The target was a DUF3572 family protein from Alphaproteobacteria: MVSSFCAYSLIFFQGLISRMTQGSIKNSDEAETLALEVLQFVLADEVLQGRFMSITGITPIDFRQAVHEKEFLGGVLDFLLGNETDLLKFCEEYQIDPEQPSIARRLLPGYTNSD

The starting binder was a nanobody (VHH) of 126 residues: QVQLQESGGGLVAAGGSLRLSCAASGNISIIGSYGWYRQAPGKERELVASIVKGGLPEYADSVKGRFTISRDNAKNTVYLAMASLKPEDTAVYYCAASDSVLAFIRSDSPSAADYWGQGTQVTVSS

The site was largely helical. The binder's CDR2 loop lay against target Leu43, Ala44, Met53, Pro60 and Phe63, with its backbone hydrogen-bonded to Leu43 and Gln49. CDR3 covered target Leu36, Leu39, Gln40 and Val67, shared Leu43, Ala44 and Phe63, and formed a salt bridge from its own Asp108 to target Arg64. Numbering is sequential along each chain and follows no antibody scheme. All structures, and all judgments of stronger or weaker binding, were computed rather than measured. Each mutant was built on and compared with the working design, the best sequence up to that point.

Following p.Phe104Glu + p.Arg106Leu, the complex was predicted to be far less stable. In CDR3, Phe104 had hydrogen-bonded through its backbone to target Arg64, while Arg106 had only grazed target Leu36, Arg64 and His68. The mutant could not be placed reliably. A backbone bond needs no particular side chain, so the phenyl ring may have helped to shape the loop, although either edit could have caused the loss.

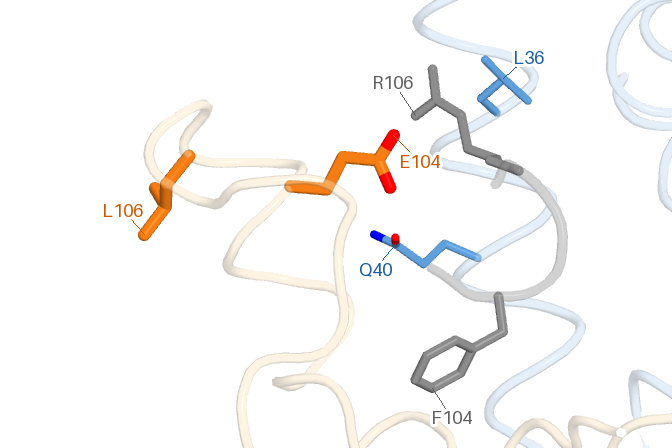
The p.Phe104Glu + p.Arg106Leu mutant is laid onto the earlier pose near target Leu36 and Gln40, with old side chains gray, new ones orange and target residues blue. Only one of the repeated predictions is pictured each time, with dashes for its possible hydrogen bonds; the text counts only contacts that most of the models share.

In the p.Glu58Gln + p.Arg106Asp mutant, the binder's modelled hold on the target was weaker. Glu58 in CDR2 had rested against target Phe63 and hydrogen-bonded to its backbone; the neutral glutamine bonded to the backbone of target Pro60 instead. Binder Asp106 remained peripheral, brushing target Arg64 and Val67, so the reversal of charge brought no salt bridge.

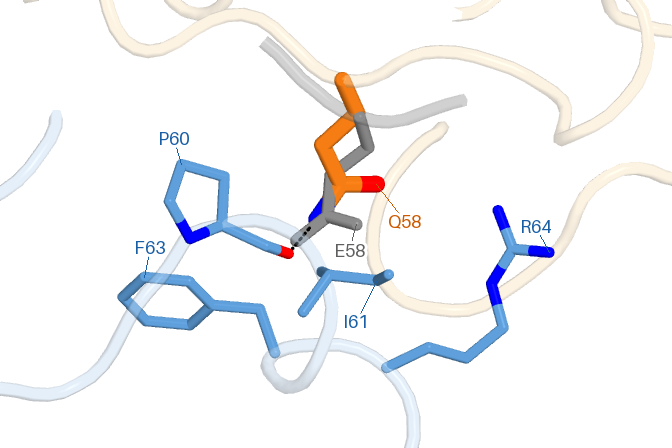
The p.Glu58Gln edit is shown with target Pro60, Ile61, Phe63 and Arg64.

The model suggested that p.Val101Asp + p.Phe104Gln + p.Ile105Trp left affinity far lower than before. These CDR3 edits gave no dependable pose. Val101 had nestled among target Gln40, Leu43 and Ala44, where a carboxylate would probably be costly to bury. Ile105 had met target Phe63 and Val67, perhaps with too little room for tryptophan, and like Phe104 had made a backbone hydrogen bond to target Arg64.

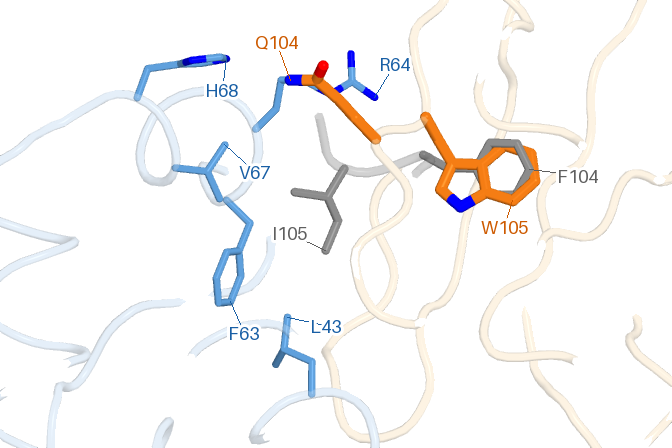
The p.Phe104Gln + p.Ile105Trp edits are laid onto the earlier pose beside target Leu43, Phe63, Arg64, Val67 and His68.

Following p.Ser100Leu + p.Val101Tyr + p.Phe104Lys, the computed complex was far less stable, and its geometry was uncertain. Leucine removed the hydroxyl of binder Ser100, which had hydrogen-bonded to target Gln40. Tyrosine put a large ring in the place of a compact valine, and lysine brought positive charge near target Arg64. Any of these might have disturbed CDR3.

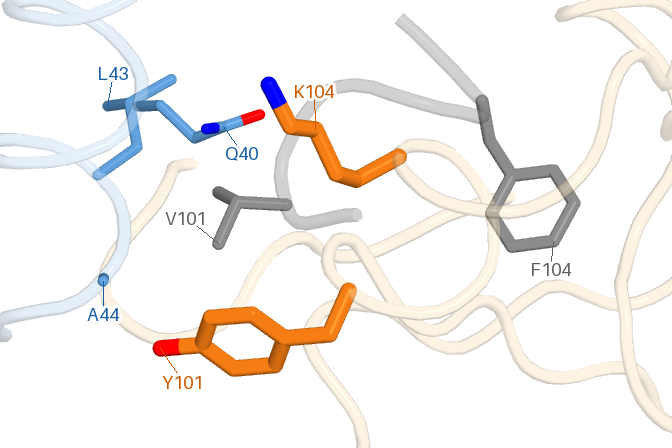
The p.Val101Tyr + p.Phe104Lys edits are laid onto the earlier pose beside target Gln40, Leu43 and Ala44.

In the p.Pro57Leu + p.Val101Leu + p.Phe104Asp mutant, the predicted hold was much weaker. Pro57 in CDR2 had made only glancing contact with target Pro60. Leucine preserved the nonpolar character of binder Val101 but changed its length and branching, while aspartate replaced the ring of binder Phe104. No trustworthy pose emerged to distinguish these effects.

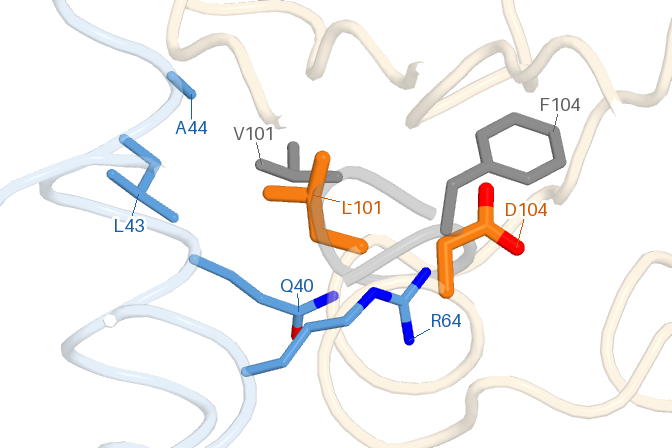
The p.Val101Leu + p.Phe104Asp edits are shown with target Gln40, Leu43, Ala44 and Arg64.

The model suggested that p.Lys53Leu + p.Ser100Pro + p.Arg106Leu left affinity much lower. The binder adopted a different pose. Its Lys53 had leaned on target Ala44 and its Ser100 had bonded to target Gln40, but neither replacement kept a lasting contact, and Leu106 merely skimmed target Leu43. Proline restricts the backbone and lacks a hydroxyl, which may have contributed to the shift.

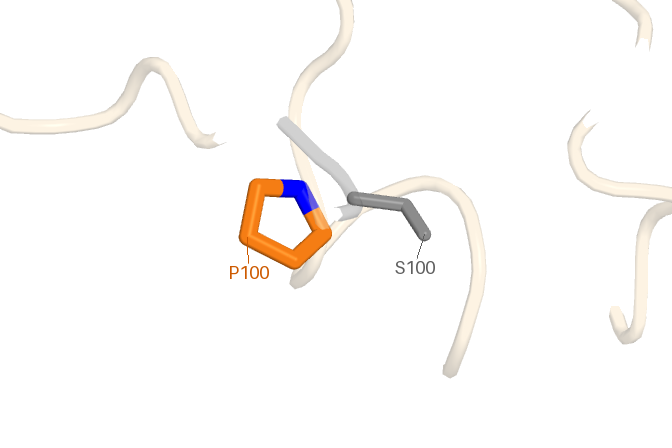
The p.Ser100Pro edit is shown with the old binder laid onto the new pose and no target residue near enough to draw.

Following p.Leu56Arg + p.Leu102Phe, the complex was expected to be far less stable. Both leucines had occupied largely nonpolar surfaces: Leu56 in CDR2 among target Leu43, Met53, Pro60 and Phe63, and Leu102 in CDR3 against target Leu36, Leu39 and Gln40. The mutant found no convincing placement. Charge at the first position and a rigid ring at the second were both plausible causes.

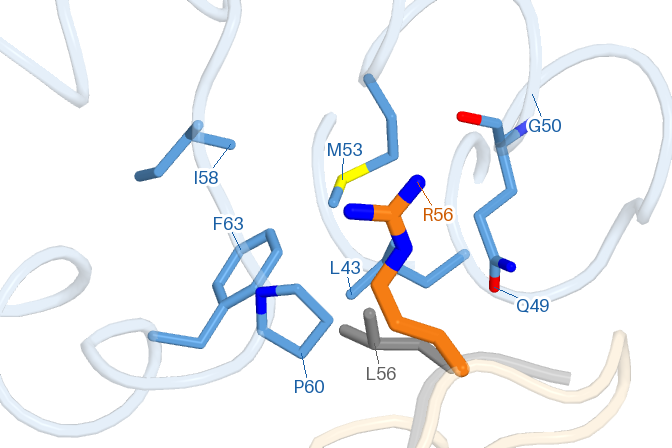
The p.Leu56Arg edit is laid onto the earlier pose among target Leu43, Gln49, Met53, Pro60 and Phe63.

In the p.Gly54Ala + p.Val101Leu + p.Arg106Leu mutant, the computed hold was far weaker. The backbone of binder Gly54 had hydrogen-bonded to target Leu43 and Gln49; alanine lost those bonds and lay against target Glu46. Its CDR2 neighbours Val52, Lys53 and Leu56 also lost interactions, and binder Leu101 retained only target Ala44. Binder Leu106 gained packing against target Leu36 and Val67 and a backbone bond to His68, and binder Glu58 engaged target Arg64. These gains apparently could not offset the loosening around target Leu43.

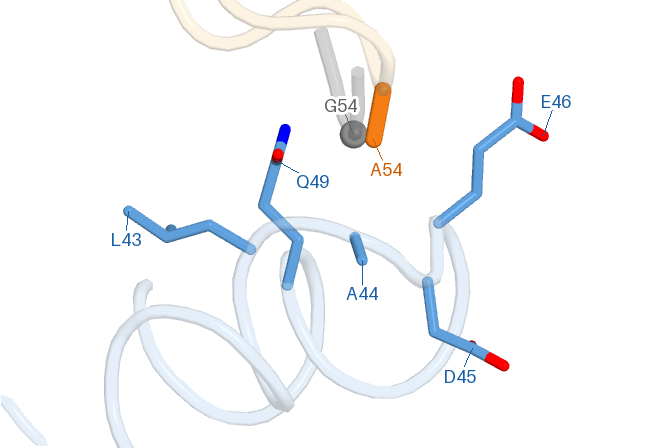
The p.Gly54Ala edit is shown with target Leu43, Ala44, Asp45, Glu46 and Gln49.

The model suggested that p.Pro57Ser + p.Glu58Ile left affinity higher than before, and this mutant became the working design. The contacts did not explain the gain. Binder Ser57, like the proline, just reached target Pro60. Binder Ile58 gave up the hydrogen bond to target Phe63 and only lightly touched Pro60, Phe63 and Arg64, while binder Ile105 lost its backbone bond to that arginine. Removing a charge beside a nonpolar surface may have helped.

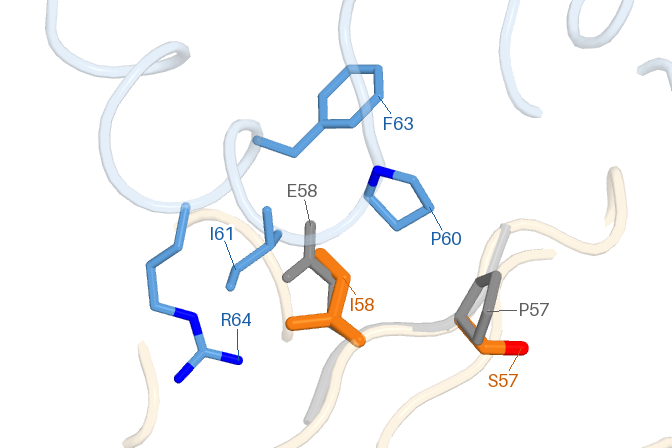
The p.Pro57Ser + p.Glu58Ile edits are shown with target Pro60, Ile61, Phe63 and Arg64.

Following p.Ser100Asn + p.Arg106Phe + p.Asp108Gln, the predicted complex was more stable, and all three edits were carried forward. Where binder Arg106 had scarcely engaged the surface, phenylalanine settled against target Tyr8, Ser9, Leu36, Val67 and His68. Binder Asn100 preserved the hydrogen bond to target Gln40. Binder Gln108 and Ile58 now rested against target Arg64, although binder Phe104 lost its backbone bond there. Matching a ring to an aromatic and aliphatic patch was a likely benefit, but that edit was not tested alone.

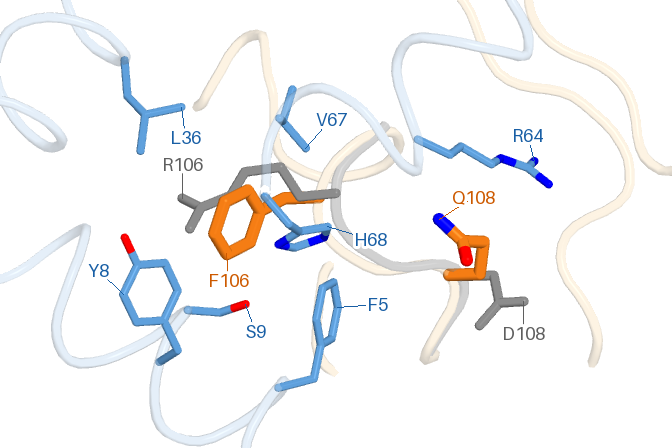
The p.Arg106Phe + p.Asp108Gln edits are shown near target Tyr8, Leu36, Arg64, Val67 and His68, with the old binder laid onto the new pose.

In the p.Gly54Asn + p.Gly55Gln + p.Asn100Trp mutant, the modelled hold was much weaker, with no reliable pose. Both CDR2 glycines had lain by target Gln49, with Gly54 bonded to it and to target Leu43. Glycine permits backbone angles that most residues resist, so replacing the pair may have distorted the turn. Tryptophan also replaced the small CDR3 amide that had bonded to target Gln40.

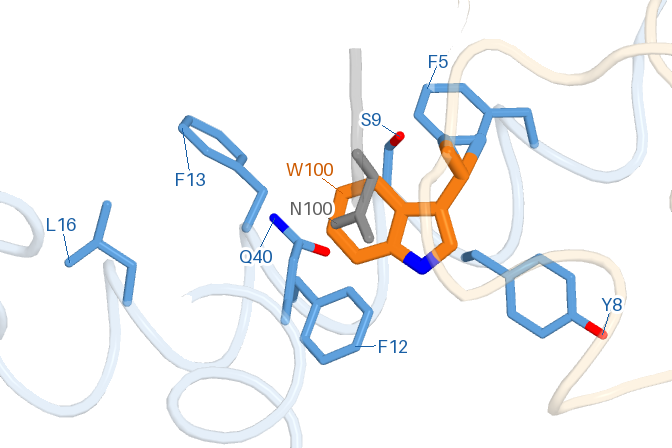
The p.Asn100Trp edit is shown with target Phe5, Tyr8, Phe12, Phe13 and Gln40.

The model suggested that p.Ile58Leu + p.Leu102Tyr + p.Phe104Val left affinity far lower. Binder Ile58 had fitted against target Pro60, Ile61 and Arg64, whereas binder Phe104 had only brushed Arg64. Tyrosine may have been too bulky or polar for the space that Leu102 filled beside target Leu36 and Leu39, but the new arrangement was too uncertain to assign a cause.

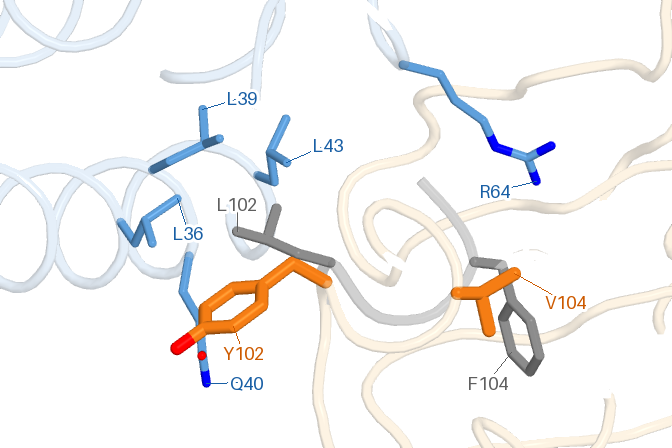
The p.Leu102Tyr + p.Phe104Val edits are shown with target Leu36, Leu39, Gln40, Leu43 and Arg64.

Following p.Lys53Ile + p.Leu102Thr, the complex was computed to be much less stable. Binder Ile53 kept the contact with target Ala44, and binder Leu56 gained one with target Leu43. The shorter, more polar Thr102 still met target Leu39 and Gln40 but no longer reached Leu36. This suggested that leucine's reach mattered, though a cost from the CDR2 edit could not be excluded.

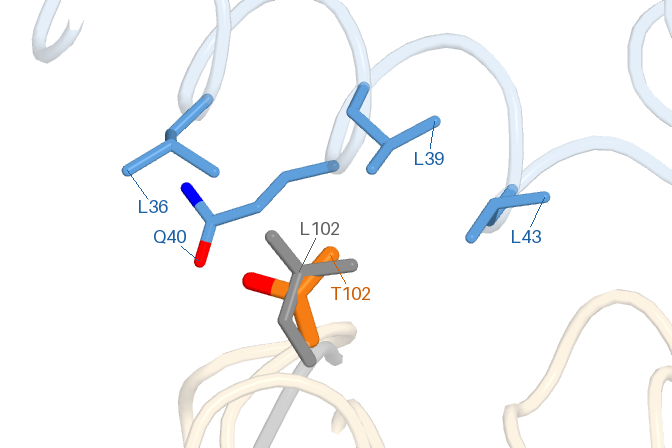
The p.Leu102Thr edit is shown with target Leu36, Leu39, Gln40 and Leu43.

In the p.Val52Leu + p.Gly55Ala mutant, the predicted hold was weaker. The contacts offered no explanation: binder residue 52 still lay against target Leu43, and residue 55 still grazed target Gln49. Each edit added a single carbon, so this part of CDR2 may have had little room to spare.

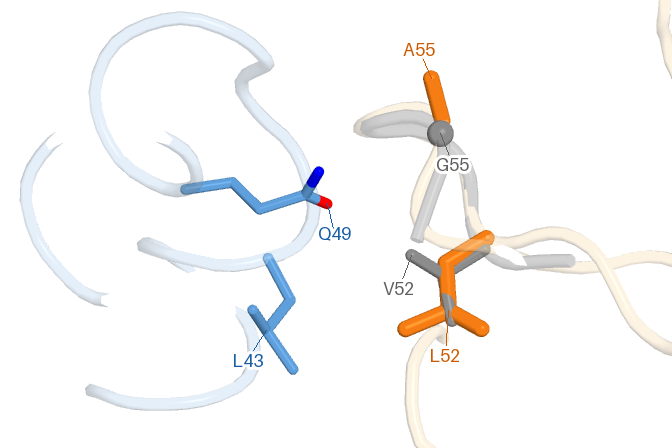
The p.Val52Leu + p.Gly55Ala edits are shown with target Leu43 and Gln49.

The model suggested that p.Gly55Arg + p.Leu56Thr left affinity much lower than before. Binder Leu56 had covered target Met53, Pro60 and Phe63 while its backbone bonded to target Gln49. Threonine offered less nonpolar surface, and arginine put a long, charged side chain into the adjoining turn. Either could have unseated CDR2, but no credible pose was obtained.

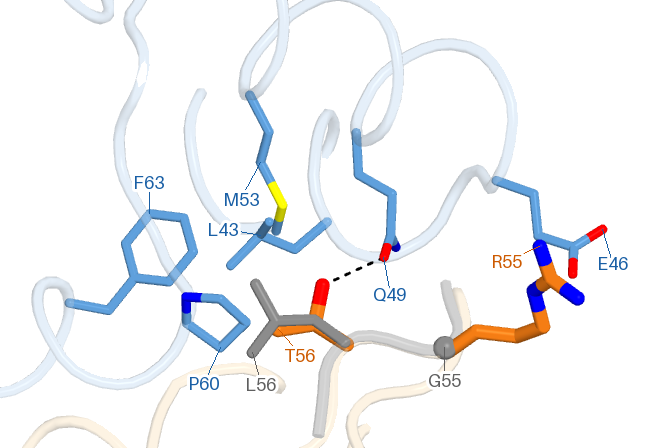
The p.Gly55Arg + p.Leu56Thr edits are shown with target Leu43, Glu46, Gln49, Met53, Pro60 and Phe63.

Following p.Asp99Pro + p.Phe106Trp + p.Ser107Thr, the modelled complex was more stable, and the mutant became the working design. Binder Trp106 kept the packing against target Tyr8, Leu36, Val67 and His68, lost that with Ser9, and added a backbone hydrogen bond to His68. Binder residues 99 and 107 had no persistent target contact before or after. The larger ring may have seated the loop better, or proline and threonine may have favored its bound shape.

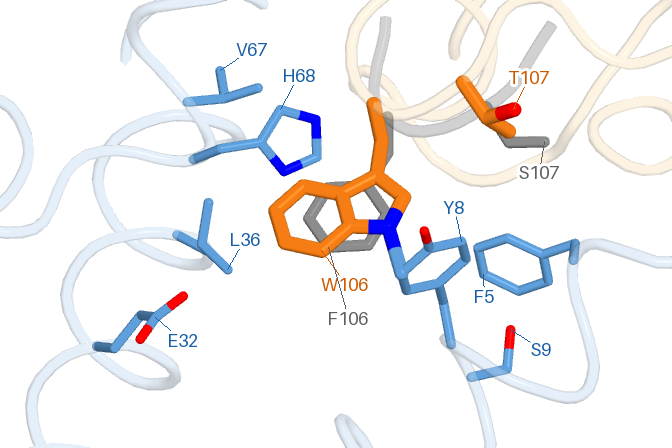
The p.Phe106Trp + p.Ser107Thr edits are shown with target Phe5, Tyr8, Glu32, Leu36, Val67 and His68.

In the p.Leu56Glu + p.Ser98Glu + p.Leu102Ser mutant, the expected hold was far weaker, and the binder could not be positioned with confidence. Its Ser98 had made no consistent contact, but both leucines had been central. Glutamate probably suited the patch around target Met53 and Phe63 poorly, and serine could hardly have covered target Leu36 and Leu39.

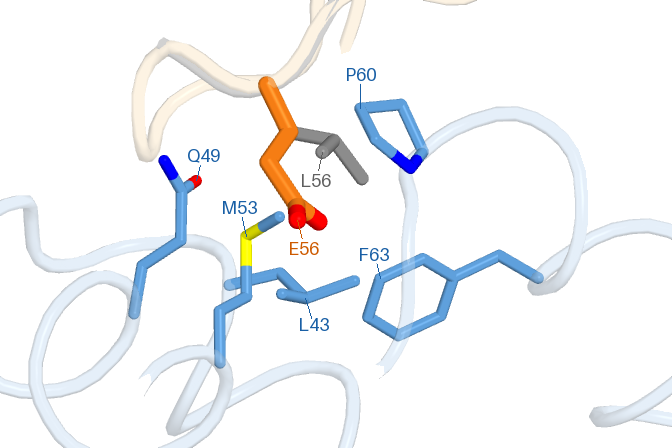
The p.Leu56Glu edit is laid onto the earlier pose among target Leu43, Gln49, Met53, Pro60 and Phe63.

The best design overall carried p.Pro57Ser + p.Glu58Ile + p.Asp99Pro + p.Ser100Asn + p.Arg106Trp + p.Ser107Thr + p.Asp108Gln. It was predicted to bind far better than the start, with a confidently modelled interface.

Its sequence was: QVQLQESGGGLVAAGGSLRLSCAASGNISIIGSYGWYRQAPGKERELVASIVKGGLSIYADSVKGRFTISRDNAKNTVYLAMASLKPEDTAVYYCAASPNVLAFIWTQSPSAADYWGQGTQVTVSS

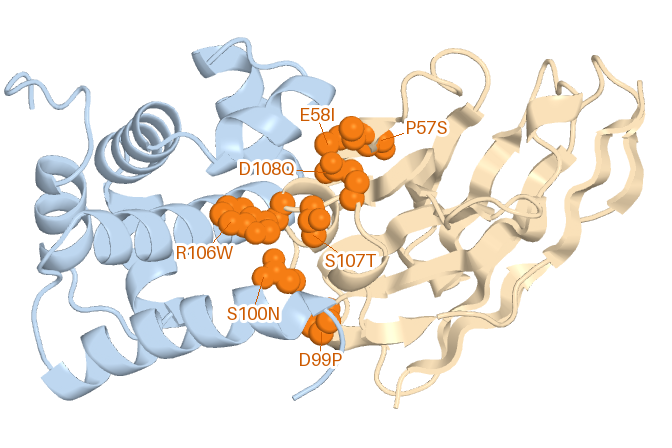
The whole final complex is shown with the target pale blue, the binder pale orange and side chains that differ from the start as orange spheres.

For this target, the predictions favored an aliphatic core held in register by backbone hydrogen bonds. In CDR2, that meant Val52 against target Leu43, glycines at 54 and 55 beside target Gln49, and Leu56 among target Leu43, Met53, Pro60 and Phe63. In CDR3, it meant Val101 against target Gln40, Leu43 and Ala44, Leu102 reaching target Leu36 and Leu39, and Ile105 over target Phe63 and Val67.

Around that core, the favored binder had an aromatic residue at 106 facing target Tyr8, Leu36, Val67 and His68, and uncharged Ile58 and Gln108 beside target Arg64, where the starting salt bridge appeared dispensable. The backbone of its Ser111 also bonded to target Ser4 and Phe5. The predictions disfavored mutants that put charge into the core, resized its side chains, or replaced the binder's CDR2 glycines or Phe104. Because every mutant combined edits, these preferences were firmer for groups of positions than for any single residue.